Researcher: The target is the C-terminal domain-containing protein of the sporulation initiation factor Spo0A family, from Bacillota, and the binder is a nanobody. Where do they meet?

Target sequence: MGSRRAVAVEYLLSLGFKPGNSGFYYLSDLITMRLSGEEIAPLSTCGYPKVGRKYKKSAATVDKSIQNAISGAWMRGDIDTLYLQFGNTVSSDRGKPGNLQFVFQACENLRCSRISGSGNEK

Starting nanobody: QVQLVETGGGLVQPGGSLKLSCAASGSSFILYIMGWYRQAPGKQRELVATMNPEGPIKSEDSVKGRFTISRDNAKNTVYLQMNSLKPEDTAVYYCNAGYIVNRSENYWGQGTQVTVSS

Predicted starting complex, target first:
Amino acid sequence: MGSRRAVAVEYLLSLGFKPGNSGFYYLSDLITMRLSGEEIAPLSTCGYPKVGRKYKKSAATVDKSIQNAISGAWMRGDIDTLYLQFGNTVSSDRGKPGNLQFVFQACENLRCSRISGSGNEK
Amino acid sequence: QVQLVETGGGLVQPGGSLKLSCAASGSSFILYIMGWYRQAPGKQRELVATMNPEGPIKSEDSVKGRFTISRDNAKNTVYLQMNSLKPEDTAVYYCNAGYIVNRSENYWGQGTQVTVSS
Repeated sequence: MGSRRAVAVEYLLSLGFKPGNSGFYYLSDLITMRLSGEEIAPLSTCGYPKVGRKYKKSAATVDKSIQNAISGAWMRGDIDTLYLQFGNTVSSDRGKPGNLQFVFQACENLRCSRISGSGNEK
Repeated sequence: QVQLVETGGGLVQPGGSLKLSCAASGSSFILYIMGWYRQAPGKQRELVATMNPEGPIKSEDSVKGRFTISRDNAKNTVYLQMNSLKPEDTAVYYCNAGYIVNRSENYWGQGTQVTVSS
């Protein structure tokens, strides 16, 4: 559990998220919960209330803080990295992933089995 | 700039056990896919086991139930516990680290020899 959260935190940092943004910690918790097998969807009735109870915030505040965190990372982050990691969740009109899509894709990226093919000879 | 150093290889009798270690230096490997590969004489290097940052442990069928990969984030080290060793497991074992964020960041250790023979 503790090391799982540390992985989530390090991943968000690698994408350009700021640890001073409250949405950073809400995302870290949601990612950790999903990696642990805990249900977080639908966010409005499940994930947000769970996070809101921990931080004494409304579901609406959690929702908006996460939206702001993702928007900030998309403005500051490395475009090539974000496209590689999240390109299948983003529309051709330069959208960003929605909150649930971001969390689900982040978890898949952390579970990715990129070595299952015949490795690269170098 | 990650450096990987494997230890724990050696000569062992069939049915014996060895535990390989791969210590990573230079930075935390927390976002790396860690893997063990092996290369027997005259053969191509093959995957033995991998461990994603949060993903499932994957092992080749020929070593399932006998080999276990694990990691210790505090020591920045990944292990391969090898039990019930067979002569067919004789090979040089290599540690690999691949960064999930930038797949061109891929590092190999120098390898450690494992010989299973009476």

Modeller: The site spans helical target residues, including V7, E10, Y11, Q85 and L110, and a loop from C112 to I115. Numbering is sequential along each chain, not an antibody scheme. Every structure and binding effect here is computed rather than measured.

Researcher: Call the best design so far the template. What does N52->I + V101->Q do to the starting nanobody?

Modeller: Predicted affinity is far lower, so the template stays. In CDR2, N52 hydrogen-bonds to the backbone of target R111 and C112, while V101 in CDR3 rests on target Y11. The mutant has no reliable pose, but isoleucine cannot make those side-chain bonds, and glutamine may suit the aromatic surface poorly.

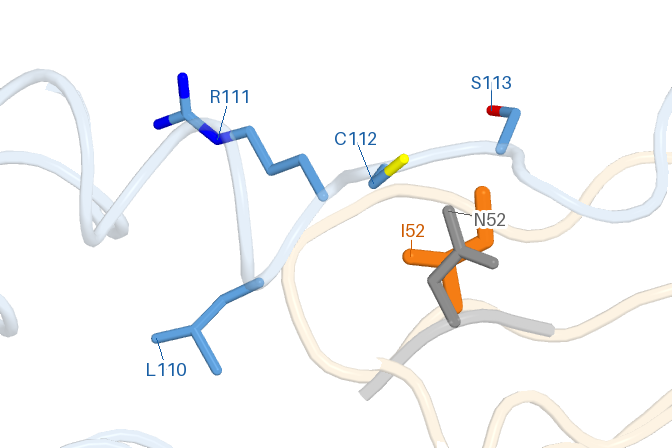
N52->I laid onto the template's pose, with the old side chain gray, the new one orange and target L110, R111, C112 and S113 blue. Only one of the repeated predictions is pictured each time, with dashes for its possible hydrogen bonds; the text follows the consensus of the predictions, so the two can differ.

Researcher: What about P53->V + K58->E, both in CDR2?

Modeller: It ranks better and becomes the template. P53 only grazes target V7 and L110, whereas valine packs against V7, a plausible hydrophobic gain. Position 58 just brushes target S113 either way. Binder I33 gains contact with target C112 and S113, while binder T50 leaves target I115 and binder E54 leaves target V7. Neither mutation can be credited alone.

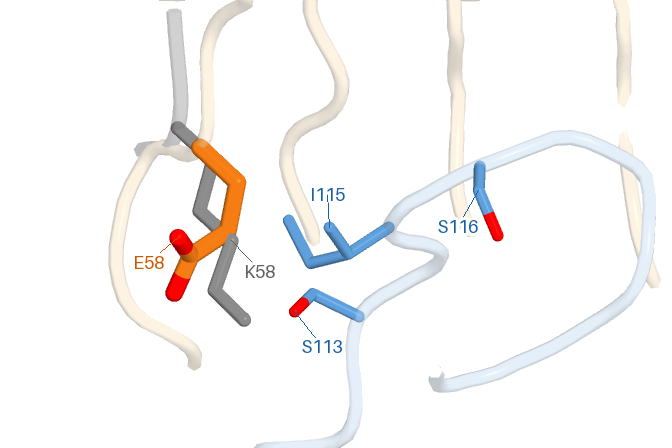
K58->E beside target S113, I115 and S116.

Researcher: And I30->H + V101->M?

Modeller: That mutant ranks far worse. In the template, I30 of CDR1 lies against target A6, V7 and E10, and V101 against target Y11. Polar histidine may fit that helix face badly, but without a trustworthy pose I cannot separate its effect from methionine's.

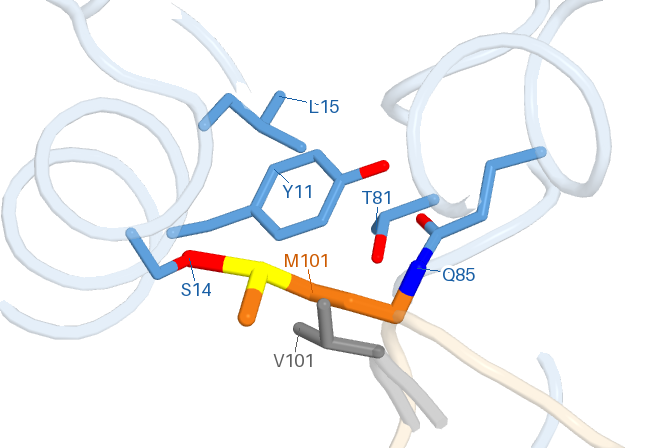
V101->M with target Y11, S14, L15, T81 and Q85.

Researcher: How does V53->M + G98->S fare?

Modeller: Predicted affinity is lower. Methionine keeps valine's contact with target V7 and reaches L35, while S98 skims target S116, where glycine has no steady partner. Binder E54 gains a salt bridge to target R111 but stops packing against R4 and L35, so methionine may be crowding its neighbour.

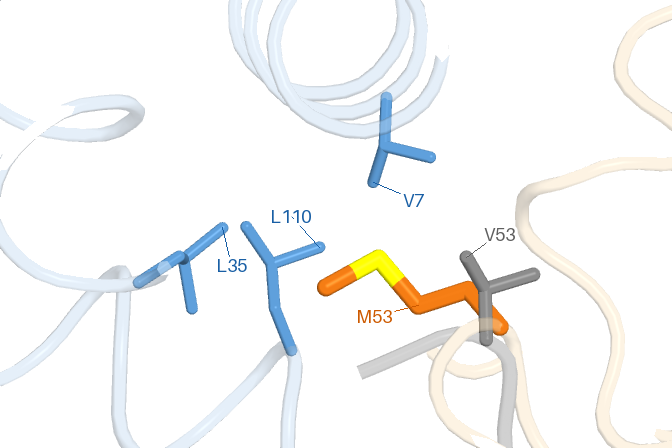
V53->M among target V7, L35 and L110.

Researcher: What comes of I33->R + N96->K?

Modeller: It ranks about the same, and the template is kept. I33 sits against target C112 and S113; arginine instead touches S113 and I115 and hydrogen-bonds to the S113 backbone. Position 96 goes from no stable contact to grazing target S116 through S118. Gains and losses may simply balance.

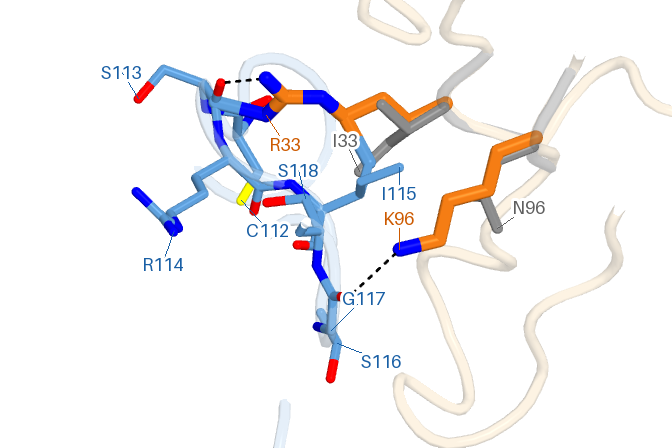
I33->R + N96->K along target residues C112 to S118.

Researcher: Suppose the mutations are I30->H + E54->Q.

Modeller: Predicted affinity is much lower, with no dependable pose. The template's E54 lies against target R4 and L35 and forms a salt bridge with R4, which neutral glutamine cannot do. Both mutants carrying H30 fare badly, casting suspicion on losing isoleucine's fit to the target helix, though neither isolates it.

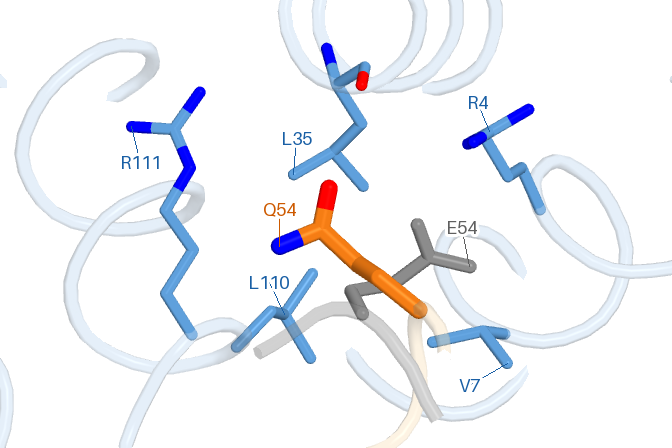
E54->Q with target R4, V7, L35, L110 and R111.

Researcher: What happens with I33->H + Y99->W?

Modeller: It ranks far worse. Histidine retains isoleucine's contacts with target C112 and S113, adds R114, and hydrogen-bonds to the L110 and C112 backbone. W99 loses tyrosine's faint touch on target S14. Binder N52 also loses its bond to target C112, and binder E54 its packing on target R4. These mixed changes do not explain so large a drop.

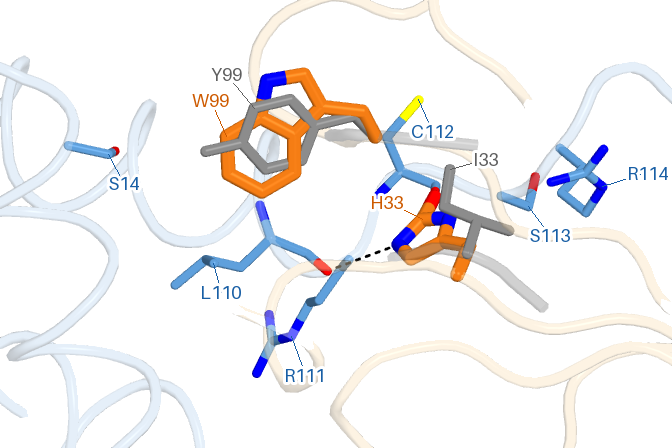
I33->H + Y99->W with target S14 and L110 to R114.

Researcher: And in CDR1, S28->N + L31->A?

Modeller: Predicted affinity is far lower, and the mutant cannot be placed confidently. S28 hydrogen-bonds to target E10, and L31 covers target E10 and Y11. Alanine is probably too short to replace that packing, and asparagine may not reproduce serine's bond geometry.

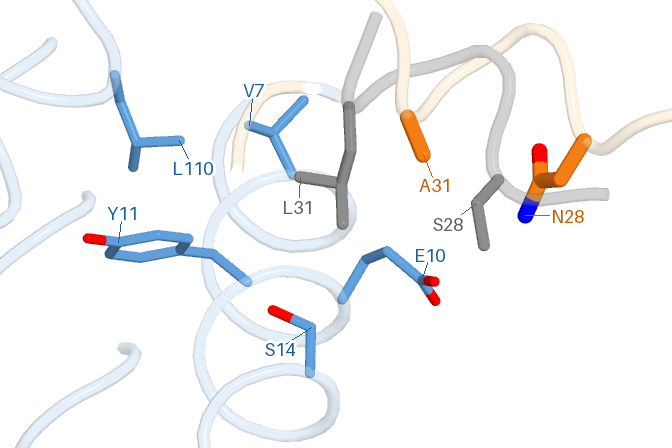
S28->N + L31->A near target V7, E10, Y11, S14 and L110.

Researcher: How about G98->L + I100->N in CDR3?

Modeller: This ranks much worse, again without a credible pose. G98 has no lasting target contact, while I100 bonds to target Q85 through its backbone. Asparagine could keep a backbone bond, so the cause may be lost hydrophobic character at 100, or a poor fit for leucine at 98.

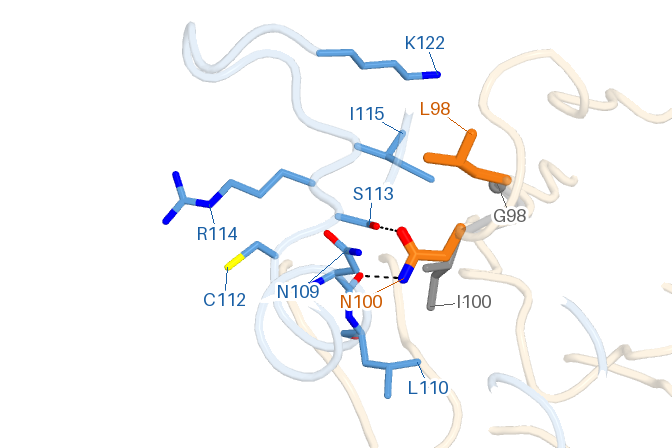
G98->L + I100->N with target N109, L110, C112 to I115 and K122.

Researcher: What does E58->Y + N106->D give?

Modeller: Far lower predicted affinity, and no pose worth trusting. In the template, E58 hardly reaches target S113 and N106 has no consistent target partner, so the contacts leave this result unexplained.

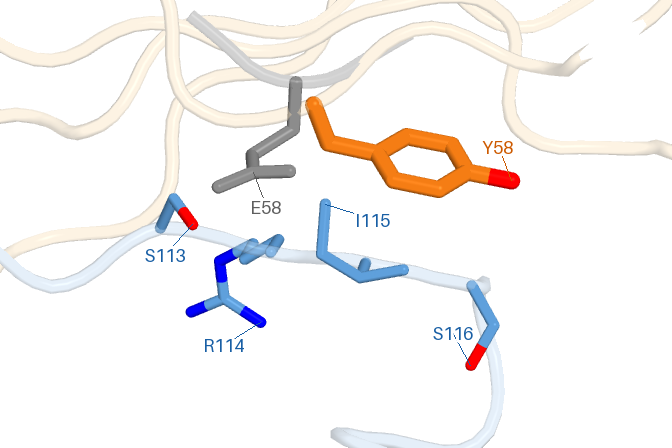
E58->Y laid onto the template's pose, beside target S113 to S116.

Researcher: And S28->A + I30->M?

Modeller: It ranks far worse. Alanine lacks the hydroxyl that bonds to target E10. Methionine keeps isoleucine's contacts with target A6 and V7 but trades E10 for S3. Both mutations thus loosen the hold on E10, a plausible cause, although binder N52 also loses its bond to target C112, and binder E54 its salt bridge to target R4.

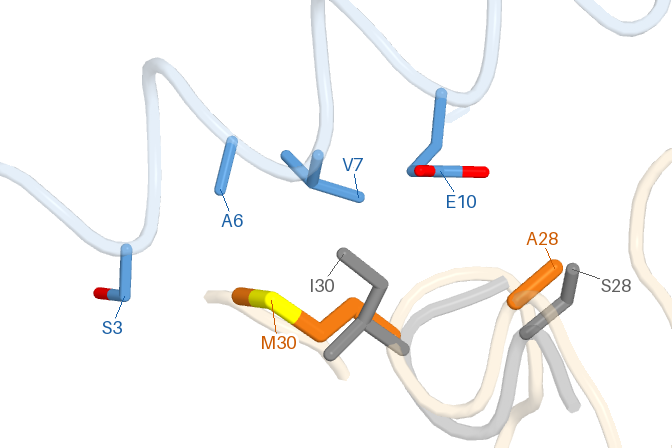
S28->A + I30->M against target S3, A6, V7 and E10.

Researcher: What about G98->Q + V101->L?

Modeller: Predicted affinity is higher, making this the new template. Where glycine offers no steady contact, glutamine lies against target R114 and hydrogen-bonds to the I115 backbone. Leucine keeps valine's contact with target Y11 and extends to S14 and T81. Binder Y37 also engages target R114 and E121, though binder N52 loses its bond to target C112. Either longer side chain could help by reaching unused surface.

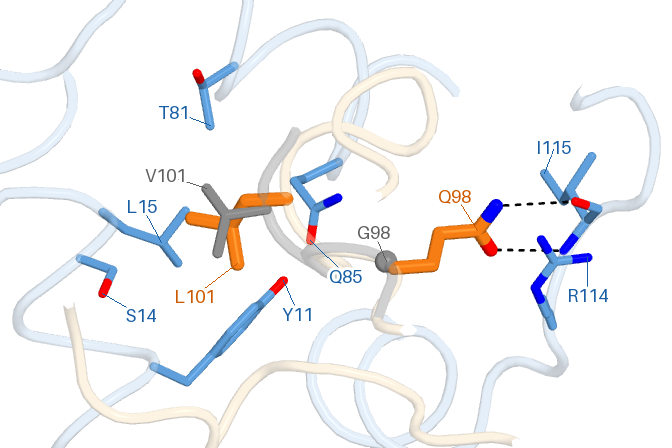
G98->Q + V101->L with target Y11, S14, T81, R114 and I115.

Researcher: How does Q98->R + I100->V compare?

Modeller: It ranks far worse. The pose shifts, and arginine bonds to the backbone of target S116, replacing glutamine's contacts with R114 and I115. Valine preserves the backbone bond to target Q85 but loses isoleucine's packing on Y11, L110 and C112. Binder Y37 no longer bonds to target R114 either. The smaller hydrophobe, a positive charge near R114, or both could be responsible.

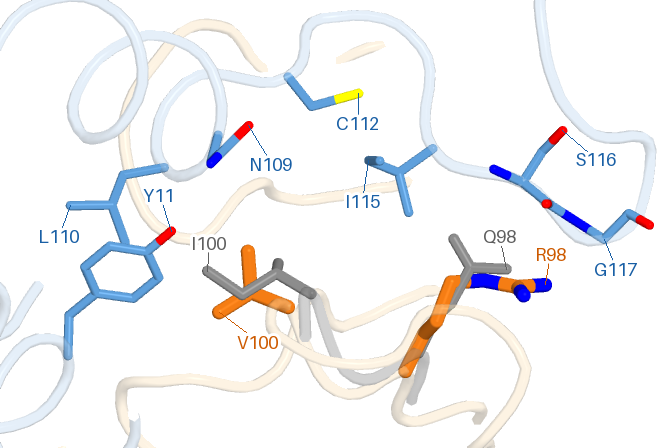
Q98->R + I100->V with target Y11, L110, C112, I115 and S116.

Researcher: And I33->M + I100->G?

Modeller: Predicted affinity is much lower, and no convincing pose emerges. The template's I33 lies along target C112 to R114, and its I100 contacts target Y11, L110 and C112. Glycine removes that side chain and probably loosens CDR3. Every replacement of I100 so far fares badly, though always alongside another mutation.

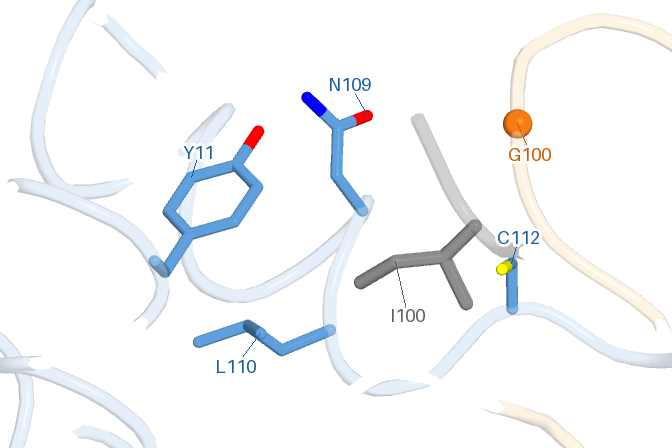
I100->G laid onto the template's pose, with target Y11, N109, L110 and C112.

Researcher: What is the result of E54->L + N106->D?

Modeller: The mutant ranks better and takes over as template. Leucine gives up glutamate's salt bridge to target R4 and its backbone bond to L110, but keeps packing on L35, L110 and R111 and adds V7. That largely hydrophobic patch may prefer a nonpolar partner. D106 loses the bond that N106 makes to target R114 in the outgoing template. Binder S28 regains its bond to target E10, and binder V53 reaches target L110. Leucine seems the likelier contributor, but is not isolated.

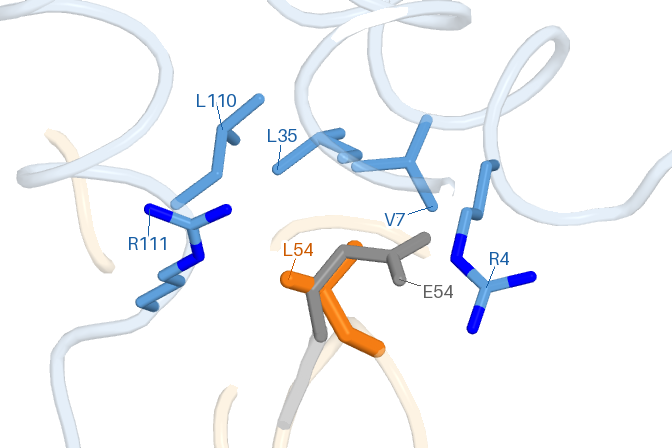
E54->L among target R4, V7, L35, L110 and R111.

Researcher: What about L31->A + D106->S?

Modeller: Predicted affinity is far lower, with no reliable pose. L31 rests on target E10 and Y11, whereas D106 has no steady contact to lose. Both mutants carrying A31 do badly, suggesting that leucine's packing matters.

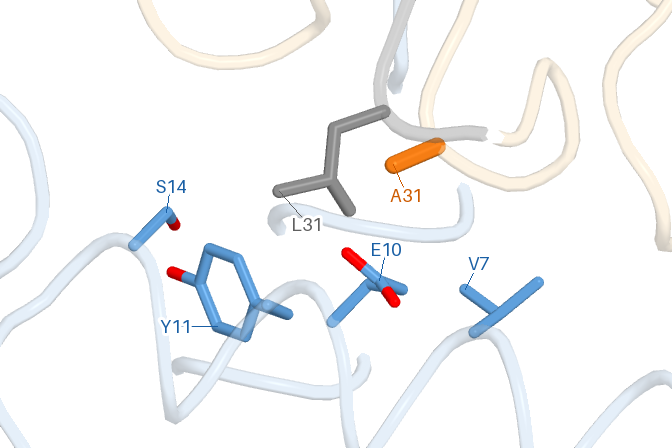
L31->A beside target V7, E10, Y11 and S14.

Researcher: Which design is best overall?

Modeller: The one carrying P53->V + E54->L + K58->E + G98->Q + V101->L + N106->D. It ranks far better than the start, and its interface is predicted with confidence.

Final nanobody: QVQLVETGGGLVQPGGSLKLSCAASGSSFILYIMGWYRQAPGKQRELVATMNVLGPIESEDSVKGRFTISRDNAKNTVYLQMNSLKPEDTAVYYCNAQYILNRSEDYWGQGTQVTVSS

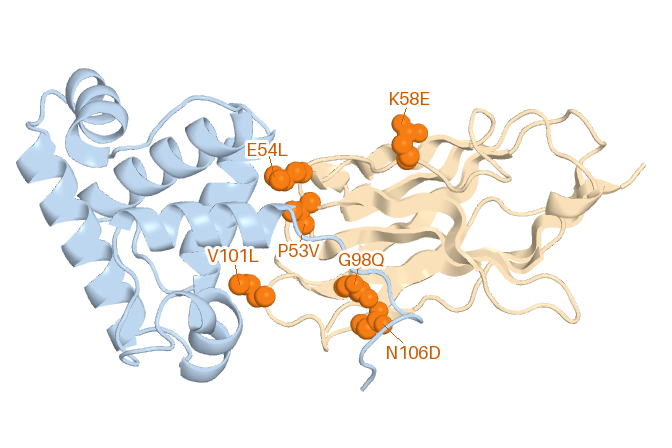
The whole final complex, with the target pale blue, the binder pale orange and side chains that differ from the start as orange spheres.

Researcher: So what does this target want from a binder?

Modeller: The predictions favor branched hydrophobic side chains against its helices. Binder I30 and L31 cover target A6, V7, E10 and Y11, with the small hydroxyl of binder S28 bonding to E10. Binder V53 and L54 share the patch around target V7, L35 and L110. Binder I100 meets target L110, binder L101 spreads over target Y11, S14, L15 and T81, and both bond through their backbones to target Q85.

Along the target loop, they favor a neutral hydrogen-bonding side chain, binder Q98, reaching the backbone of target I115, with binder I33 against target R114 and binder R103 against target C112.

They disfavor mutants that shrink binder L31 or I100, replace I30 with histidine or methionine, or put glutamine or methionine at 101. Extra hydrogen bonds do not ensure a better rank, and the salt bridge to target R4 appears dispensable. Because the mutations come in pairs, each single-position preference remains an inference.